# Fitting a nanobody to a methionine-rich patch on a TfoX domain

The surface this nanobody covered was a greasy patch of methionines and a phenylalanine, bordered by a histidine and by positively charged lysines and arginines. It belonged to a TfoX N-terminal domain-containing protein from Asticcacaulis.

Target sequence: MAYSDVTAMKVRDALGAVDISEKQMMGGLVFLINGNMTVSIKTLKTGVEQFMFRPGKDREDEALTIPGTRPMIHGGRRMTGFLFIDADDCDDVAFTQLLTMSRGFALLLPPK

Starting nanobody: QVQLVESGGGLVQPGRSLRLSCAASGYISDFFLMAWYRQAPGKQRELVASIDDAGDTDYADSVKGRFTISRDNGKNTVYLQMNSLKPEDTAVYYCNVFNSDYWGQGTQVTVSS

The predicted pose of the binder on its target:
């Protein structure tokens, strides 16, 4: 299992008391609001700790203006609505901005 | 860990259609991003289509307009509808959750005269 307990606690505190669940997936920890993926944390094999945020496709370009963010690319194709940022590049301002966008998007989706 | 099993492949003539199915032993509603991949002999596995739990889809340029990915949470199944098949679509097709290291056996699609 490759994620930081300290970072997981930071995300829990920031998401607050809404209906949040957690799932261990893809070697990390995924946080869900009403069953909808919002943010995940993972420590890569290199030792780098990485966030994946889900601002949604309508706010993705706004989120990508935040320094250190990267679009989600797989197989040479952009997977819209998601982005990555390394924890070392994600200061408290960036973290709050990205989490707020991602929380807002997840709350627009039907509960699962 | 969800178990995913691909089916629906076969041998067909160019221009025909196939519908692939990906049956899950867990609930696919628990996964935010599902995808179909394919691998032709001697080539690397490539992403073909993806669908997230908001219903947003993405496609490889080579299949856009011909293939449609869909999911049915009630049947616990992800589908790939493949129309206007071409010989270059010949490959083993796999479904998976995004960024998984574990792959099943896949389902063979062969398009030839």
């Amino acid at each position: 299992m490759a994620y930081s307990d300290v970072t997981a606690m930071k995300v829990r505190d920031a998401l607050g008391a809404v209906d949040i669940s957690e799932k261990q997936m893809m070697g990390g920890l995924v946080f869900l609001i009403n069953g909808n993926m919002t943010v995940s944390i993972k420590t890569l094999k290199t030792g780098v700790e990485q966030f994946m945020f889900r601002p949604g496709k309508d706010r993705e370009d706004e989120a990508l203006t935040i320094p250190g963010t990267r679009p989600m690319i797989h197989g040479g194709r952009r997977m819209t609505g998601f982005l990555f940022i390394d924890a070392d590049d994600c200061d408290d301002v960036a973290f709050t901005q990205l989490l707020t966008m991602s929380r807002g998007f997840a709350l627009l989706l039907p509960p699962k | 860990q969800v178990q995913l099993v691909e089916s629906g492949g076969g041998l067909v003539q160019p221009g025909r259609s196939l519908r692939l199915s990906c049956a899950a032993s867990g609930y696919i509603s628990d996964f935010f991003l599902m995808a179909w991949y394919r691998q032709a002999p001697g080539k690397q596995r490539e992403l073909v289509a993806s669908i997230d739990d908001a219903g947003d889809t993405d496609y490889a340029d080579s299949v856009k307009g011909r293939f449609t990915i869909s999911r049915d949470n009630g049947k616990n199944t992800v589908y790939l509808q493949m129309n206007s098949l071409k010989p270059e679509d010949t490959a083993v097709y796999y479904c998976n959750v995004f960024n998984s290291d574990y792959w099943g056996q896949g389902t063979q699609v062969t398009v030839s005269s």

All structures and binding outcomes here were computational estimates, and none was measured. Residues are numbered sequentially along each chain, without an antibody numbering scheme. Each variant was built on the best design so far, called the incumbent.

## CDR2 and the edge of CDR1

The predicted verdict on D52Q was an improved binder. In CDR2, the aspartate had formed a salt bridge with target R54. Glutamine gave that up, stayed against target F82 and hydrogen-bonded to the backbone of target T80, while binder D58 gained a salt bridge to target R77. The longer amide probably reached a partner that aspartate could not. This variant became the incumbent.

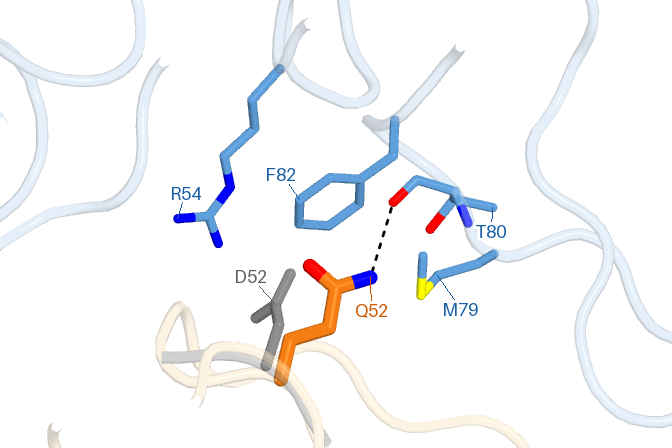
D52Q, with the old side chain in gray, the new one in orange and target R54, M79, T80 and F82 in blue. Here and below, any dashes link polar atoms that lie close in one sampled model; only those that persist from model to model count as bonds in the text.

With S29A+Q52L, the complex was expected to be less stable. Leucine still lay against target F82 but had no polar group to offer T80. In CDR1, binder position 29 lost its backbone hydrogen bond to target K112. Either loss could have mattered.

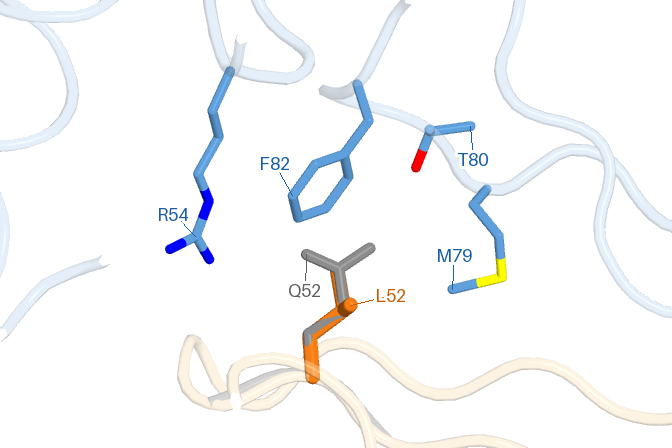
Q52L beside target R54, M79, T80 and F82.

When S29A was introduced alone, the modelled complex was about as tight as before, and the incumbent stayed. The bond to target K112 survived, as a main-chain bond can when a side chain changes. That pointed to leucine as the likelier problem in the preceding pair.

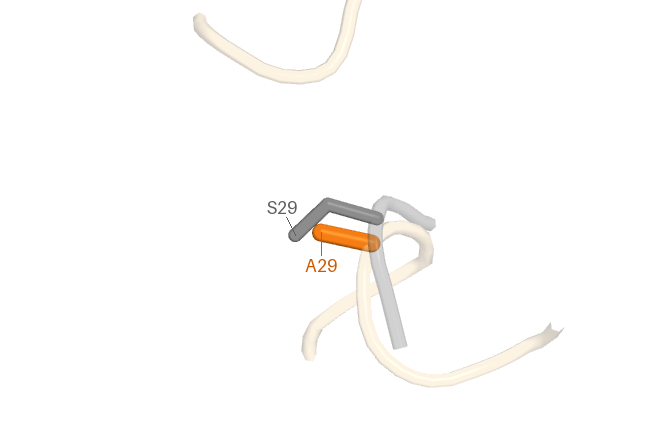
S29A, with no target residue near enough to be drawn.

The M34V+Q52T variant, set against the incumbent, was a weaker predicted binder. Binder position 34, in CDR1, had no consistent target contact with either side chain. Threonine at 52 lost the bond to target T80 and only grazed R54 and F82, suggesting that a polar group needed enough reach to be useful here.

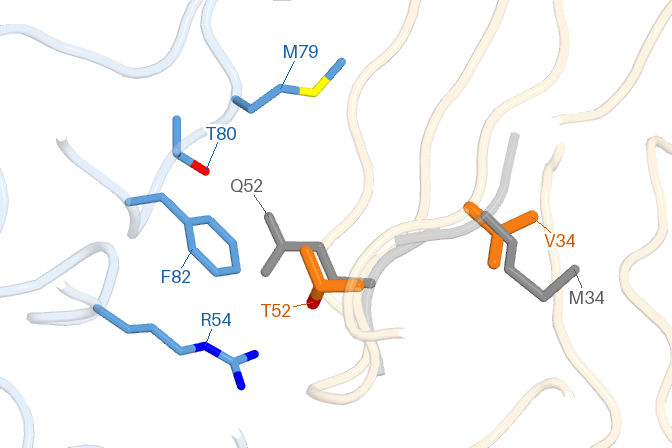
M34V+Q52T with target R54, M79, T80 and F82.

## The methionine patch and its borders

Versus the incumbent, F32I was computed to be the stronger binder, and it was carried forward. This CDR1 phenylalanine had rested on target M26, M37, M52 and F82. Isoleucine exchanged M52 for M79 and kept the rest, although binder F31 lost touch with target M25. A smaller, branched hydrophobe may have settled more comfortably among the flexible methionines.

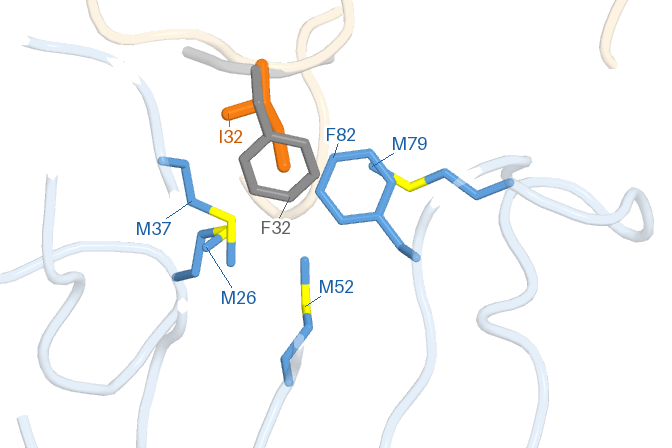
F32I among target M26, M37, M52, M79 and F82.

Given F98L, predicted binding was essentially unaltered, so phenylalanine stayed. In CDR3, leucine held on to target H74 and M79 and traded M26 for M72, while binder N99 lost its hydrogen bond to the backbone of target M26. In this setting, an aliphatic side chain could apparently stand in for the ring.

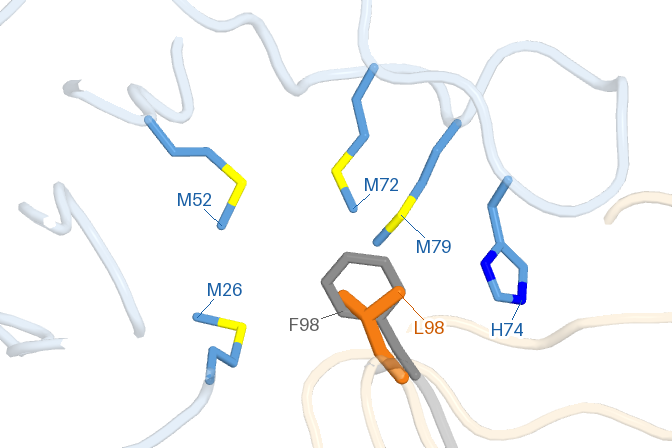
F98L near target M26, M72, H74 and M79.

For Q52D+A54D, the computed verdict was a severely impaired binder. The incumbent's glutamine had bonded to target T80, and its alanine had touched target L109. The variant could not be placed reliably on the target, so its contacts were unknown. Removing the amide while putting a charge beside a leucine, in an already acidic loop, was a plausible cause.

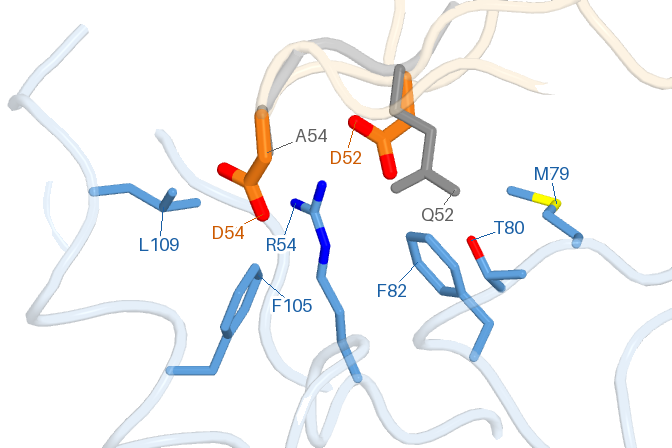
Q52D+A54D laid onto the earlier design's pose, near target R54, T80, F82 and L109.

Once the binder acquired L33V, the complex was predicted to be less stable. This CDR1 leucine had spanned target H74 and M79, whereas valine touched M79 and F82 and no longer reached the histidine. Binder D58 also let go of target R77. The shorter side chain may have shifted how this side of the nanobody sat.

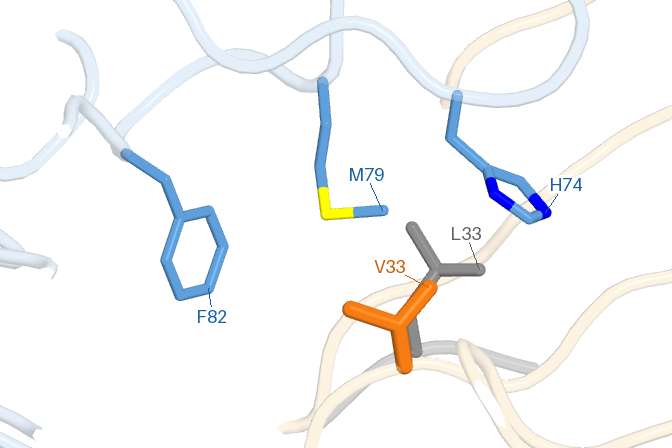
L33V with target H74, M79 and F82.

## CDR2 and CDR3 around the patch

When A54V+N99G was introduced, the modelled complex was tighter, and both substitutions joined the incumbent. Valine offered target L109 more nonpolar surface than alanine had. Glycine gave up the asparagine's hydrogen bond and scarcely met target M26. Elsewhere, binder F98 reached target M52 and binder D56 gained a salt bridge to target K57. Better packing at 54 or extra room at 99 could have helped, but neither substitution was tested alone.

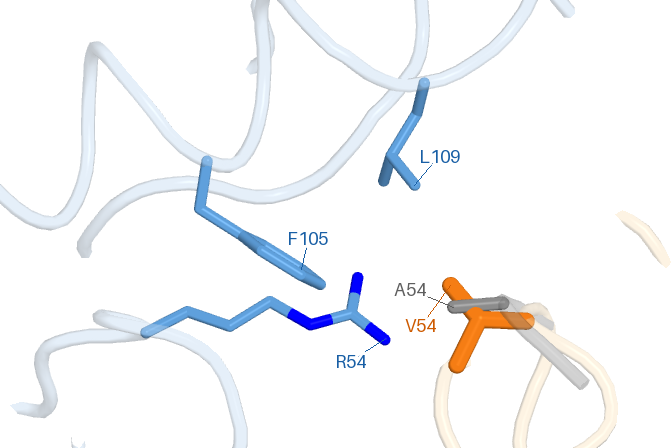
A54V beside target R54, F105 and L109.

Set against this new incumbent, Q52T+G99N was a far weaker binder in the prediction. Threonine again lost the bond to target T80. The restored asparagine only brushed target M26 and K42 and did not recover its earlier hydrogen bond, so it seemed to offer little in return.

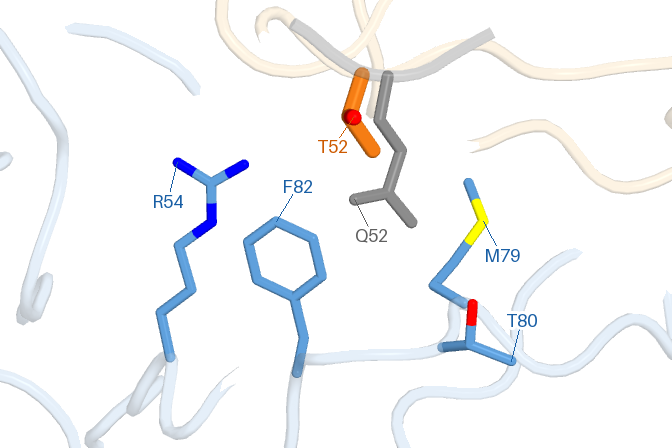
Q52T near target R54, M79, T80 and F82.

Versus the incumbent, Q52M+V54M was expected to be much the weaker binder. Both new side chains found nonpolar partners: target M79 and F82 for position 52, and target L109 for position 54. The bond to target T80 was gone, however. Greasy contact apparently could not replace it, though the extra bulk at 54 may also have hurt.

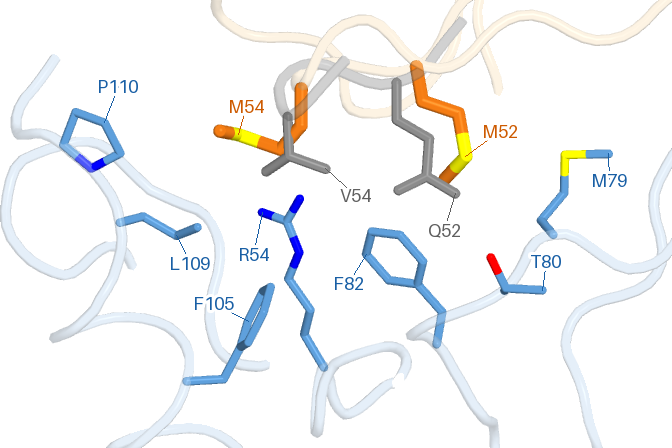
Q52M+V54M with target M79, T80, F82 and L109.

Given I32F+Q52T, predicted binding was greatly diminished. Phenylalanine returned to its original partners, target M26, M37, M52 and F82, while binder F98 lost target M52 and M79. Threonine made only glancing contact with target F82 and no bond to T80. The pair removed two earlier gains, and their shares of the damage could not be separated.

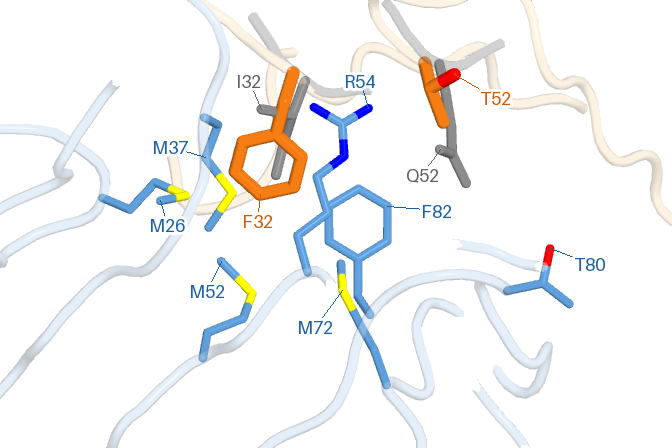
I32F+Q52T among target M26, M37, M52, T80 and F82.

## The arginine rim and CDR3

The predicted verdict on D58Q+F98S was a badly impaired binder. In the incumbent, D58 of CDR2 had paired with target R77, and F98 had nestled among target M26, M52, M72, H74 and M79. No dependable arrangement emerged for the variant. A small, polar serine seemed a poor filler for that hydrophobic site, although the glutamine could have contributed.

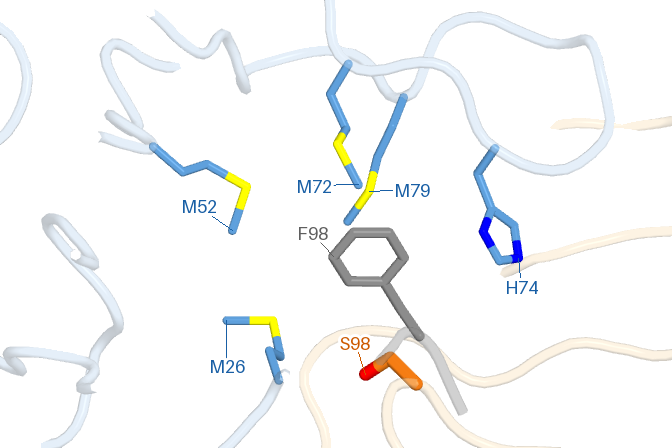
F98S with target M26, M52, M72, H74 and M79.

With D58N, the complex was expected to be about as stable as before, and aspartate was retained. Asparagine surrendered the salt bridge to target R77, but it hydrogen-bonded to the backbone of target R78 and leaned on M79. Binder Q52 and D56 also gained hydrogen bonds, to target R54 and T80 respectively. The charge at 58 thus looked dispensable when other polar contacts took its place.

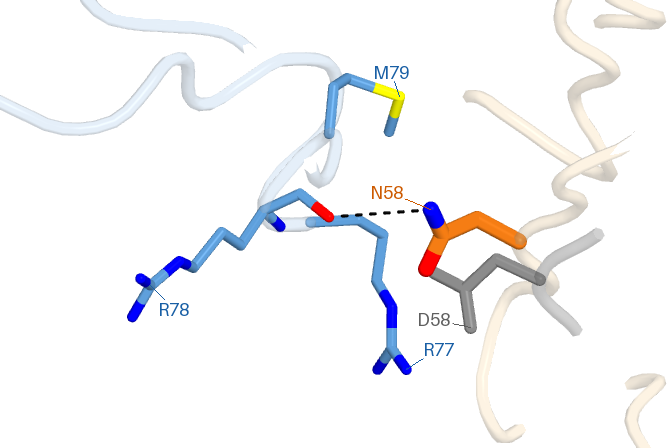
D58N beside target R77, R78 and M79.

When G99M was introduced, the computed complex was far weaker. Methionine pressed against target M26, which glycine had hardly touched, and binder I32 lost its own contact with that residue. The long side chain may have competed with CDR1 for space, or CDR3 may have needed glycine's backbone freedom.

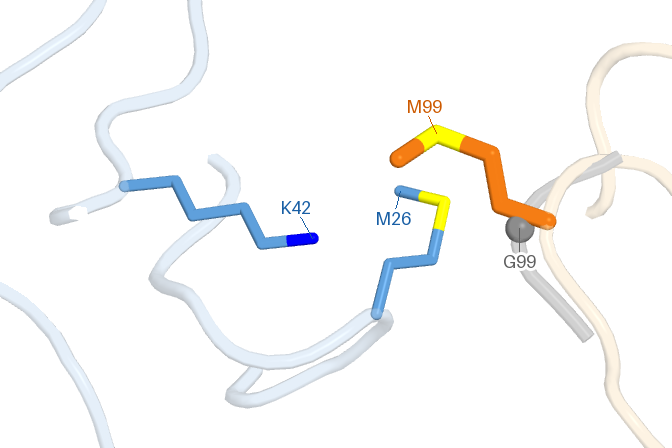
G99M near target M26 and K42.

The A35V+F98L variant, compared with the incumbent, was a weaker predicted binder. Binder position 35, in CDR1, only skimmed target H74 before and after. Leucine at 98 kept target M26, M72 and M79 but lost M52 and H74. Because F98L had been neutral earlier, the cost might have come from the valine, or from leucine fitting less well now that its neighbor was glycine.

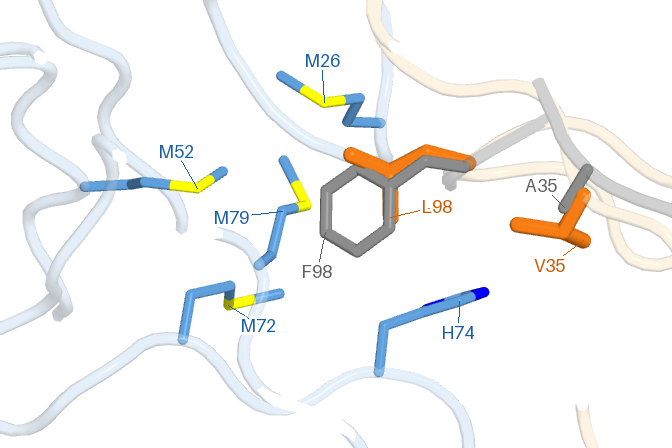
A35V+F98L with target M26, M52, M72, H74 and M79.

Versus the incumbent, M34V+F98Y was predicted to be the stronger binder, and it took over. Tyrosine lay against target M26, M72 and H74, dropping the phenylalanine's contacts with M52 and M79, and binder framework residue D61 gained a salt bridge to target R77. Position 34 still made no lasting target contact, so any effect there was presumably indirect. The contacts did not clearly explain the gain or show which substitution supplied it.

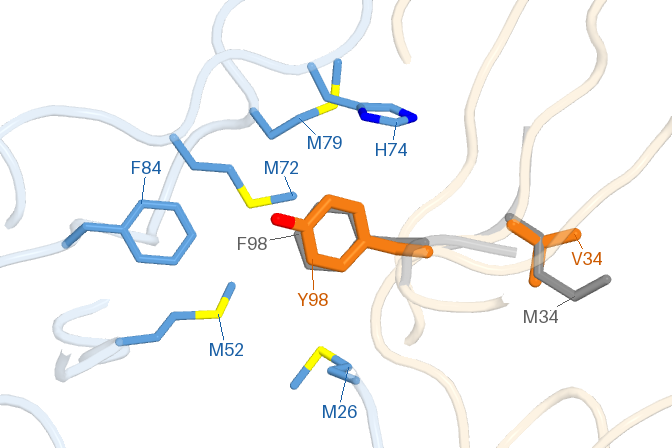
M34V+F98Y among target M26, M52, M72, H74, M79 and F84.

## Backbone contacts at CDR2 and CDR1

Given Q52T alone, expected binding was sharply diminished. Threonine lost the bond to the backbone of target T80 and found no stable contact of its own, while the other contacts stayed the same. This isolated a substitution previously seen only in pairs, and supported the idea that threonine was too short for the job.

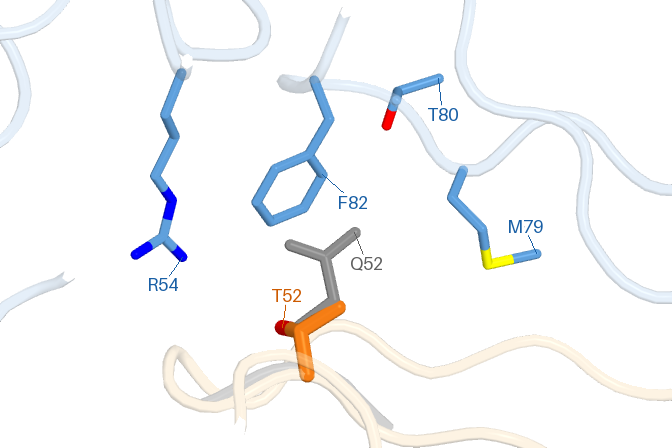
Q52T beside target R54, M79, T80 and F82.

For S29A on this incumbent, the predicted verdict was an impaired binder, so serine stayed. The backbone bond to target K112 persisted, and binder I32 even gained contact with target M79. The contacts did not explain why a previously neutral substitution now carried a cost.

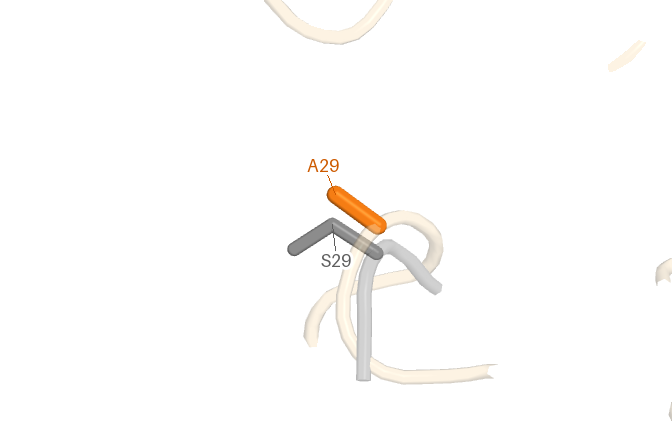
S29A, with no target residue within drawing distance.

## The whole interface

The best design overall was the M34V+F98Y variant, which carried F32I+M34V+D52Q+A54V+F98Y+N99G relative to the start. It was predicted to bind far better than the starting nanobody, with a confidently modelled interface.

Final sequence: QVQLVESGGGLVQPGRSLRLSCAASGYISDFILVAWYRQAPGKQRELVASIQDVGDTDYADSVKGRFTISRDNGKNTVYLQMNSLKPEDTAVYYCNVYGSDYWGQGTQVTVSS

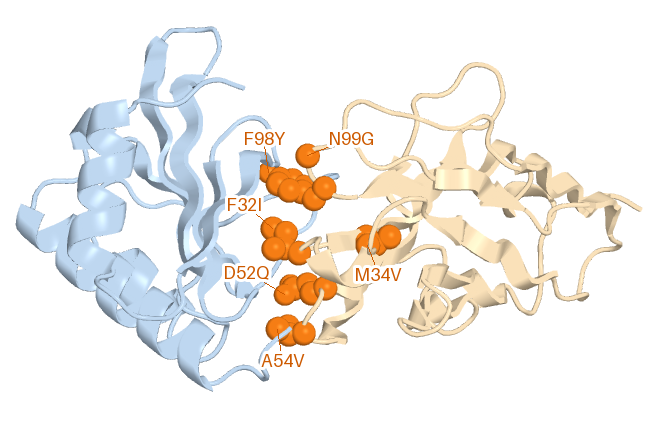
The final complex, with the target in pale blue, the binder in pale orange and the side chains that differ from the start as orange spheres.

At the center of the interface, the predictions favored hydrophobic side chains of the right shape. Isoleucine beat phenylalanine at binder position 32, among the target's methionines, and leucine beat valine at 33, where it reached target H74. Position 98 suited a large side chain with a broad nonpolar face. Tyrosine there did best alongside valine at 34, and valine at 54, against target L109, likewise succeeded as a pair with glycine at 99.

Around that center, the clearest preference was for glutamine at binder position 52, with its amide reaching the backbone of target T80. Binder aspartates 30, 53, 56, 58 and 61 met the target's lysines and arginines, although the charge at 58 was replaceable. The predictions argued against shorter or purely nonpolar residues at 52, methionine at 99 and, in the final setting, alanine at 29. On the evidence of paired substitutions only, they also discouraged extra acidic residues at 52 and 54 and a small polar residue at 98.